A tyrosine on a helix was the landmark of this site on the target, phosphoglycerate mutase from Lactococcus. Its ring sat among hydrophobic side chains, with charged residues and a loop nearby. The binder was a nanobody, and every structure and outcome below was a computer prediction of how the two would fit, with nothing measured at the bench.

Target sequence: MKIYFVRHGKTQWNQERRLQGMTGDSPLLPEALVEIAALGDYLTDIKFDAIFSSPAKRAIDTATILSEHNHAPRDIVRKTELFEWNLGVFEGMLIEEAHQKDPENMAAFRHHPEQFWGNPIGAENLADVYRRFVRFMDWLSKQNYEHVLVVSHGAFLSSTIKLLTGTPIGELRPGGVGLANNTLSIVEYDGETYSLTHWNEKHGR

Starting nanobody, numbered sequentially rather than by an antibody scheme: QVQLVESGGGLVQAGGSLRLSCAASGFTSRGSLTYWYRQAPGKEREWVAAISSPSDSTEYADSVKGRFTISRDNAKNTVYLQMNSLKPEDTAVYYCYVVTTDEYWGQGTQVTVSA

That tyrosine was the target's Tyr130, and the nanobody's CDR1 lay against it. CDR2 met the target loop from Gly166 to Gly170, and CDR3 ran along the helix bearing Arg131, Val134 and Arg135. Each swap was made in the nanobody and judged against the incumbent, the best design up to that point.

According to the structural model, Glu59Lys/Thr101Tyr sharply decreased binding. Glu59 in CDR2 had rested against the target's Glu114, Ile169 and Gly170, and Thr101 in CDR3 against Val134 and Asp138. A lysine beside Glu114 should have relieved a like-charge pairing, but the design yielded no reliable complex to inspect. Either the charge reversal or the bulky tyrosine could have been responsible.

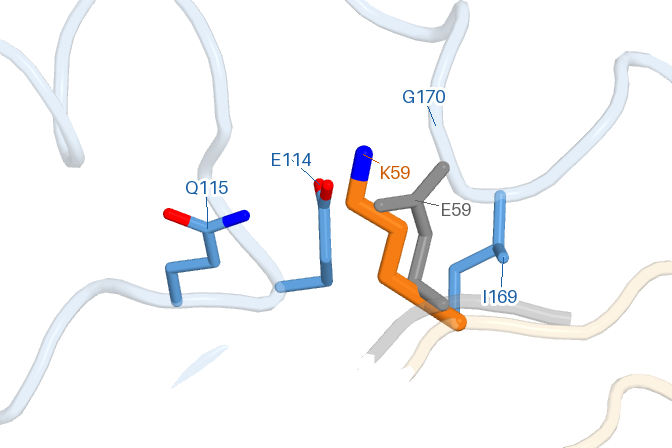
Glu59Lys beside the target's Glu114, Gln115, Ile169 and Gly170, with the old side chain gray, the new one orange and target residues blue. In every panel, a dashed line is a polar contact in that particular model; only those that persist from model to model count as bonds in the text.

The Ser52Met mutant had its predicted binding roughly preserved. Ser52 in CDR2 had only grazed the target's Leu163 and Ile169, whereas methionine packed against both and reached Tyr130. However, the nanobody's Pro54 and Ser55 came away from target Gly166, so the loss may have cancelled the gain. The starting design remained the incumbent.

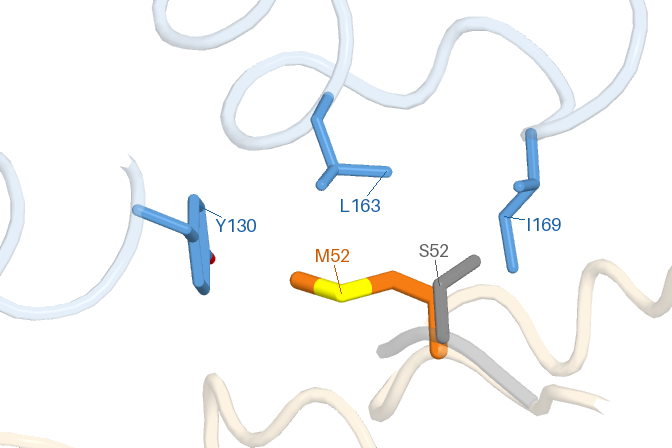
Ser52Met with the target's Tyr130, Leu163 and Ile169.

As for Leu33Met/Thr101Ser, modelled binding was essentially unaffected. In CDR1, methionine kept leucine's contacts with the target's Leu126 and Tyr130 and exchanged Ala127 for Leu163. Ser101 stayed against Val134 and Arg135 but lost the Asp138 contact and the backbone hydrogen bond to Arg135. Elsewhere, the nanobody's Tyr35 lost its hydrogen bond to the target's Glu114 backbone. These conservative swaps seemed tolerable together, but neither was kept.

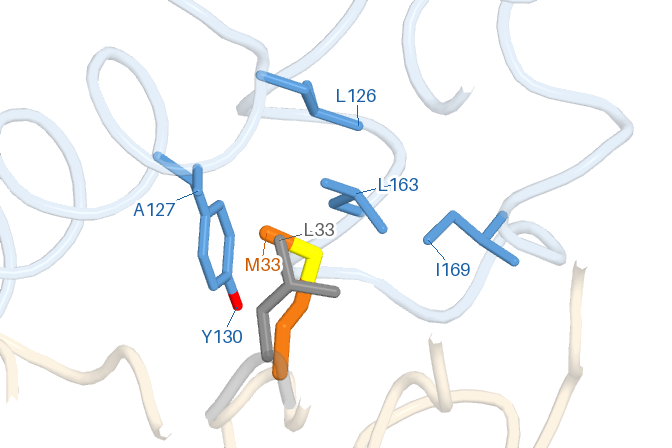
Leu33Met among the target's Leu126, Ala127, Tyr130, Leu163 and Ile169.

The model had Ser57Asp greatly reducing binding. Ser57 in CDR2 had packed against the target's Pro168 and hydrogen-bonded to the backbone of Ile169. With aspartate, no trustworthy pose emerged. A small, neutral hydroxyl can tuck close to a backbone, and a larger, charged group probably could not take its place.

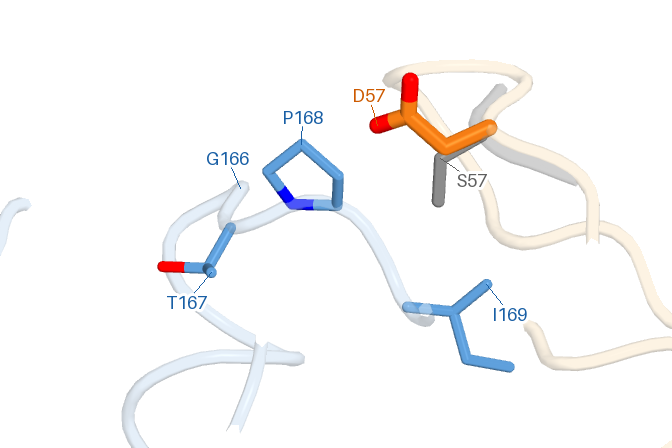
Ser57Asp next to the target loop from Gly166 to Ile169.

With Ser55Ala/Ser57Arg, predicted binding was severely diminished. The swaps removed the serine lying against target Gly166 and the one bonded to Ile169, and again the complex could not be placed with confidence. After the aspartate result I suspected position 57, though this design could not clear the alanine.

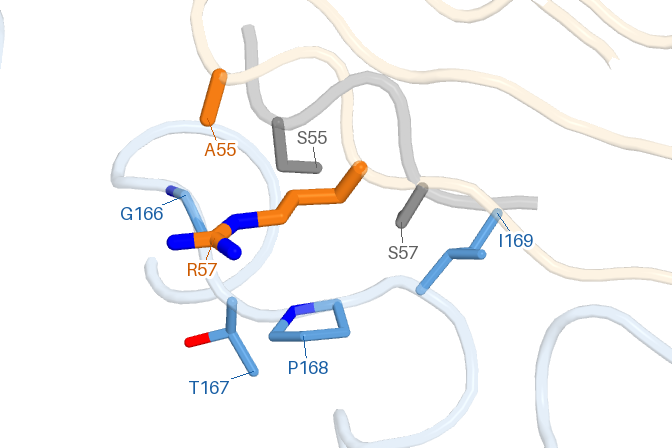
Ser55Ala/Ser57Arg alongside the target's Gly166, Thr167, Pro168 and Ile169.

In the case of Ser55Asn alone, computed binding suffered. Serine had packed against the target's Gly166, but asparagine only brushed Gly166, Thr167 and Pro168, and the neighbouring nanobody Pro54 lost its Gly166 contact too. The larger polar side chain apparently loosened the tip of CDR2 without finding a partner.

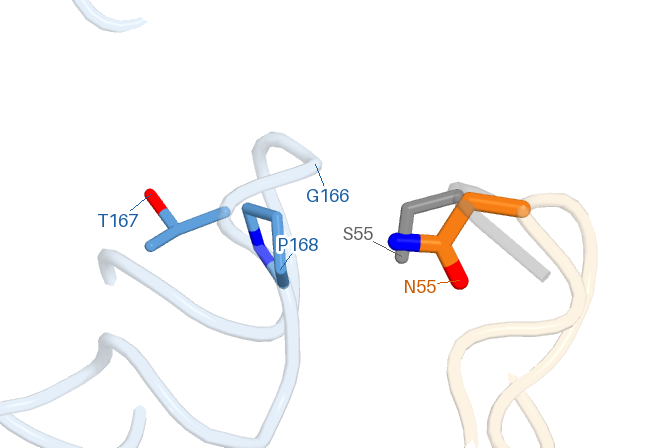
Ser55Asn near the target's Gly166, Thr167 and Pro168.

Going by the model, Pro54Leu increased binding. Proline had sat against target Gly166, while leucine packed against Leu164, and the nanobody's Ser55 drew back from Gly166. Glycine has no side chain to bury, so a leucine-to-leucine contact was plausibly the better bargain. Removing proline may also have let the CDR2 backbone settle. This design became the incumbent.

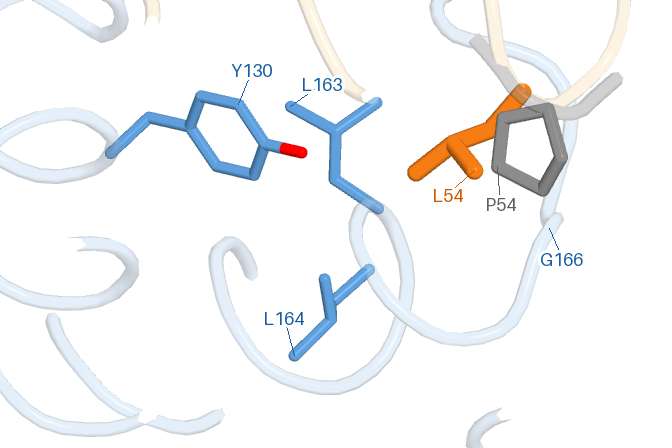
Pro54Leu with the target's Tyr130, Leu163, Leu164 and Gly166.

The Thr101Trp mutant showed greatly diminished binding in the prediction. In the incumbent, threonine touched the target's Val134, Arg135 and Asp138 and made a backbone hydrogen bond to Arg135. Tryptophan kept only Asp138, and new contacts at the nanobody's Ser52, Ser55 and Val99 did not compensate. The ring was probably too large to let CDR3 lie against the helix, which may also have been the earlier tyrosine's trouble.

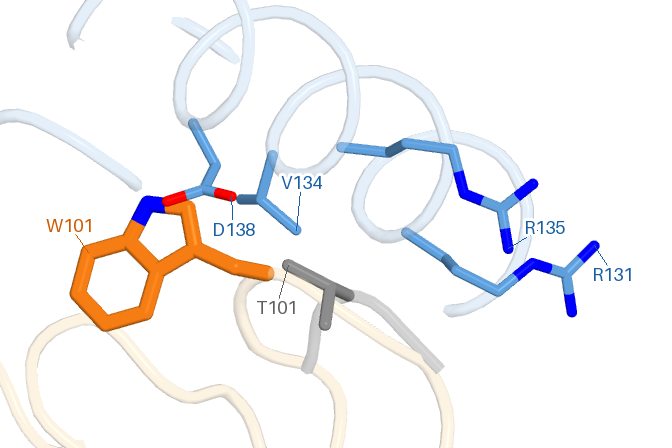
Thr101Trp facing the target's Arg131, Val134, Arg135 and Asp138.

When it came to Val99Leu, predicted binding suffered badly. Val99 in CDR3 had fitted against the target's Ala127 and Arg131, and leucine left no dependable pose. Both residues are hydrophobic, so shape was the likely issue, with a short side chain branched near the backbone suiting this spot better than a longer one.

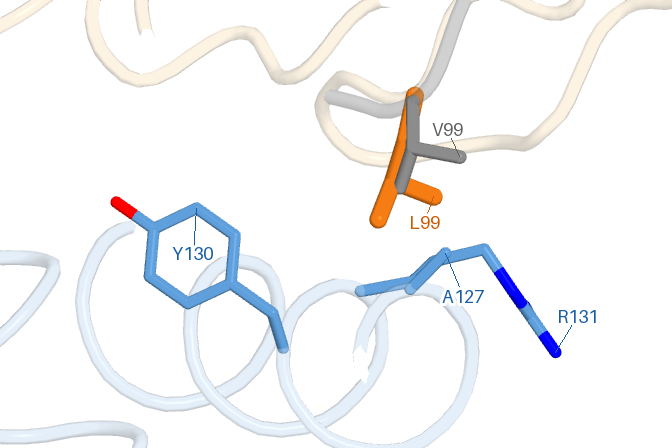
Val99Leu by the target's Ala127, Tyr130 and Arg131.

In the model, Leu33Val cut binding drastically. Leu33 had been reaching the target's Leu126, Tyr130 and Leu163, and with valine the nanobody found no convincing placement. Since methionine had been tolerated here, I inferred that this position needed a hydrophobic side chain long enough to reach into that cluster.

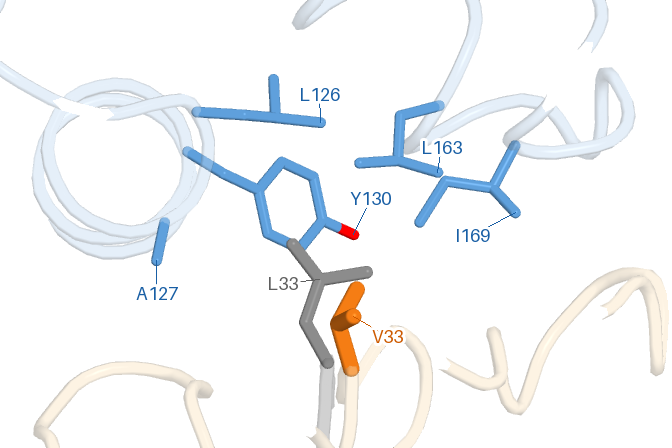
Leu33Val amid the target's Leu126, Ala127, Tyr130, Leu163 and Ile169.

For the Tyr35Arg mutant, expected binding was much diminished. Tyr35 in CDR1 had hydrogen-bonded to the backbone of target Glu114, and the arginine design produced no credible complex. That bond had been lost earlier without evident harm. More likely the ring was missed, or a positive charge was unwelcome so near the target's Leu126, Ala127 and Ile169.

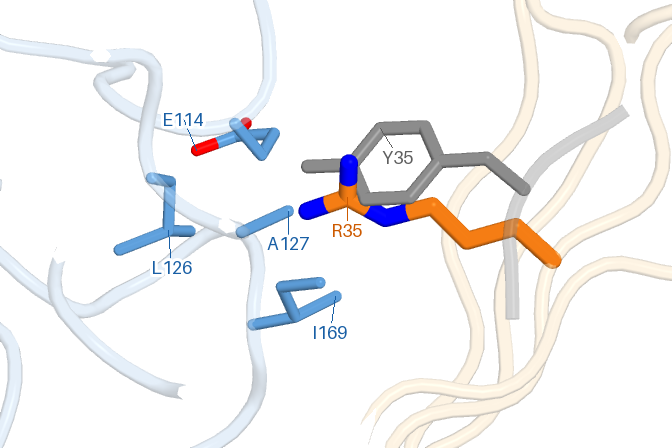
Tyr35Arg with the target's Glu114, Leu126, Ala127 and Ile169.

With Ser55Asp/Thr101Ala, modelled binding suffered. Aspartate, like the incumbent's serine, only skimmed the target loop around Thr167. Alanine gave up target Asp138 but retained Val134, Arg135 and the backbone hydrogen bond. These modest changes did not identify a culprit, although the drop resembled that with asparagine at position 55.

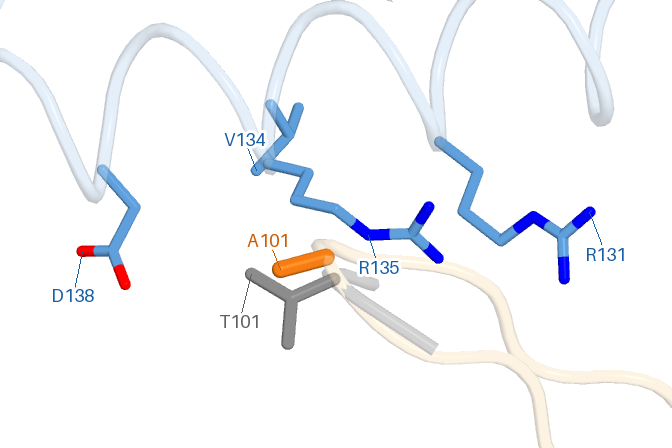
Thr101Ala opposite the target's Arg131, Val134, Arg135 and Asp138.

The structural model indicated that Asp102Thr decreased binding. Asp102 in CDR3 had been only loosely in touch with the target's Arg131 and Arg135, and threonine stayed marginally near Arg131 alone. Charges attract without close packing, so the acid may have been helping from a distance.

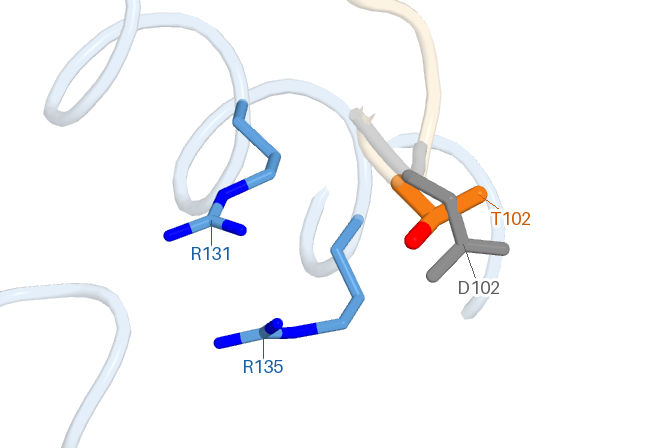
Asp102Thr near the target's Arg131 and Arg135.

The Gly31Arg/Thr101Ala mutant had enhanced predicted binding. Gly31 in CDR1 had offered only a backbone hydrogen bond to target Tyr130. Arginine kept it, packed against Leu164 and Tyr194, and hydrogen-bonded to the backbone of Glu192, putting both its long stem and its polar tip to use. Ala101 stayed against Val134 and Arg135 but lost Asp138 and the backbone bond. The new contacts pointed toward arginine, though it was never tested alone. Both swaps went into the new incumbent.

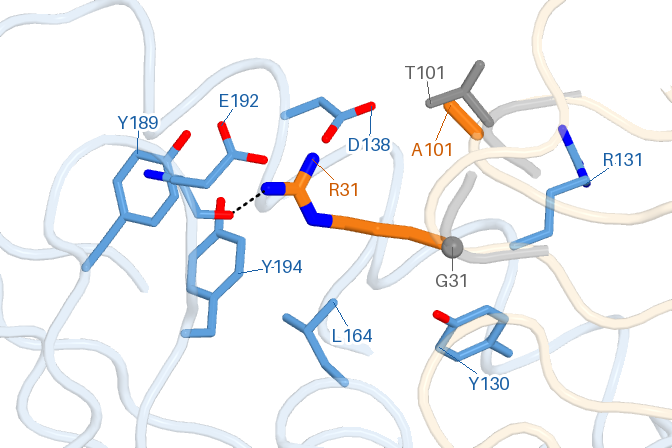
Gly31Arg/Thr101Ala with target residues including Tyr130, Asp138, Leu164, Glu192 and Tyr194.

As for Arg31Met/Ser57Gln, computed binding suffered heavily. Met31 kept the contacts with the target's Tyr130, Leu164 and Tyr194 and added Val134, but could not bond to Glu192. Gln57 still touched Pro168 but lost the hydrogen bond to Ile169. Each swap thus preserved packing while sacrificing a bond to the target backbone, and either loss could have mattered.

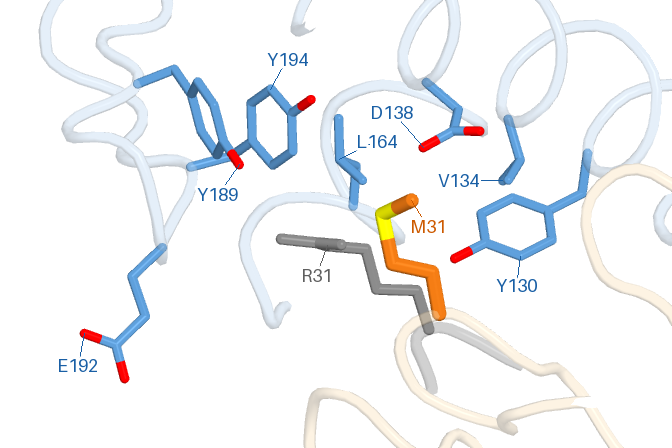
Arg31Met among target residues including Tyr130, Val134, Leu164, Glu192 and Tyr194.

According to the model, Ser57Arg/Thr100Gly strongly decreased binding. Arg57 stayed against the target's Pro168 and formed a salt bridge with Glu171, but the Ile169 hydrogen bond was gone. Position 100 in CDR3 hardly met the target before or after, though glycine may have slackened the loop. The nanobody's Tyr35, Glu59 and Ala101 also lost packing, while Leu33 picked up target Ile169. Whichever swap was responsible, the salt bridge did not rescue the design.

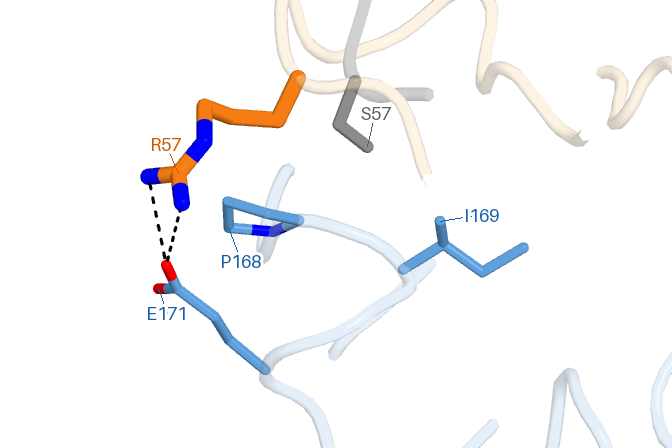
Ser57Arg beside the target's Pro168, Ile169 and Glu171.

With Thr34Ile, predicted binding was enhanced. Neither residue made steady contact with the target, and the only gain was a distant backbone hydrogen bond from the nanobody's framework Tyr60 to target Gln115. The contacts therefore explained little. This CDR1 position usually points into a nanobody's core, so isoleucine may have steadied its neighbours Leu33 and Tyr35. The swap was carried into the incumbent.

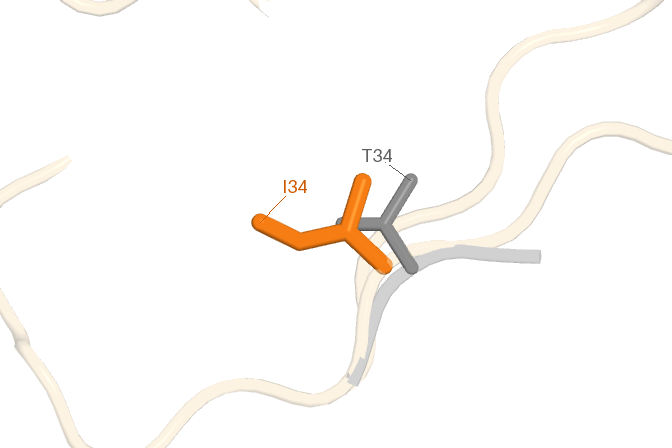
Thr34Ile, with no target residue close enough to be drawn.

In the case of Arg31Asn/Glu103Asp, modelled binding suffered. Asn31 held on to the target's Tyr130 and Leu164 but no longer reached Tyr194 or Glu192. Asp103 in CDR3 retained glutamate's packing and salt bridge with target Arg131. The nanobody's Leu33 and Ala101 lost some packing, while Leu54 and Val99 gained some. The shorter reach at position 31 seemed the likelier cause, but the swaps were not separated.

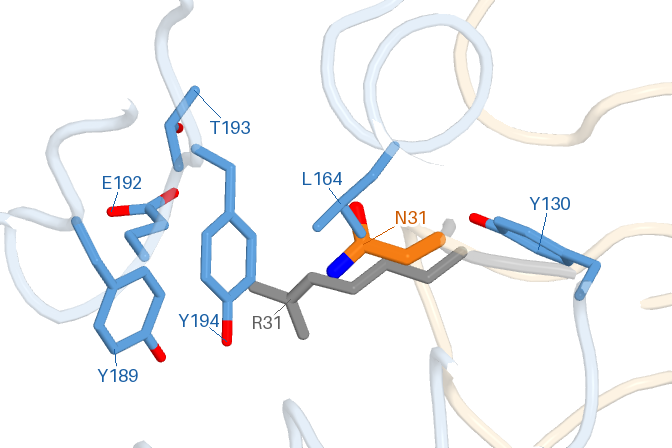
Arg31Asn with target residues including Tyr130, Leu164, Glu192 and Tyr194.

The best design overall was Gly31Arg/Thr34Ile/Pro54Leu/Thr101Ala. It had a confidently modelled interface and was predicted to bind far better than the starting nanobody.

Its sequence: QVQLVESGGGLVQAGGSLRLSCAASGFTSRRSLIYWYRQAPGKEREWVAAISSLSDSTEYADSVKGRFTISRDNAKNTVYLQMNSLKPEDTAVYYCYVVTADEYWGQGTQVTVSA

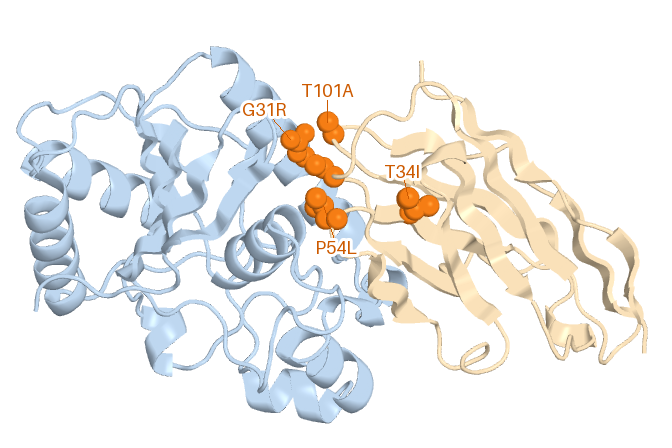
The whole final complex, with the target pale blue, the nanobody pale orange and the side chains that differ from the start as orange spheres.

Taken together, the predictions favored hydrophobic side chains of the right length against the target's Tyr130, Leu163, Leu164 and Ile169. That meant leucine or perhaps methionine at nanobody position 33, and leucine at 54. At 31 they favored arginine, which could pack against target Tyr194 and still bond to the Glu192 backbone, though that evidence came from paired swaps. Isoleucine at 34 appeared to help indirectly. Tyr35 was best left against target Ala127, and the framework's Tyr37 and Trp47, never varied, covered the target's Trp117 and Gln115.

Along the target's Gly166 to Gly170 loop, the predictions favored serine at nanobody positions 55 and 57, the latter bonded to the Ile169 backbone. Against the helix, they favored compact residues, with valine at 99 and alanine, serine or threonine at 101, plus acids at 102 and 103 near the target's Arg131 and Arg135. The things to avoid were large rings at 101, leucine at 99, valine at 33, arginine at 35 and anything bulkier than serine at 55 or 57. A nearby opposite charge was not enough to justify a swap, since the designs that put a positive residue near the target's Glu114 or Glu171 were all predicted to bind far worse.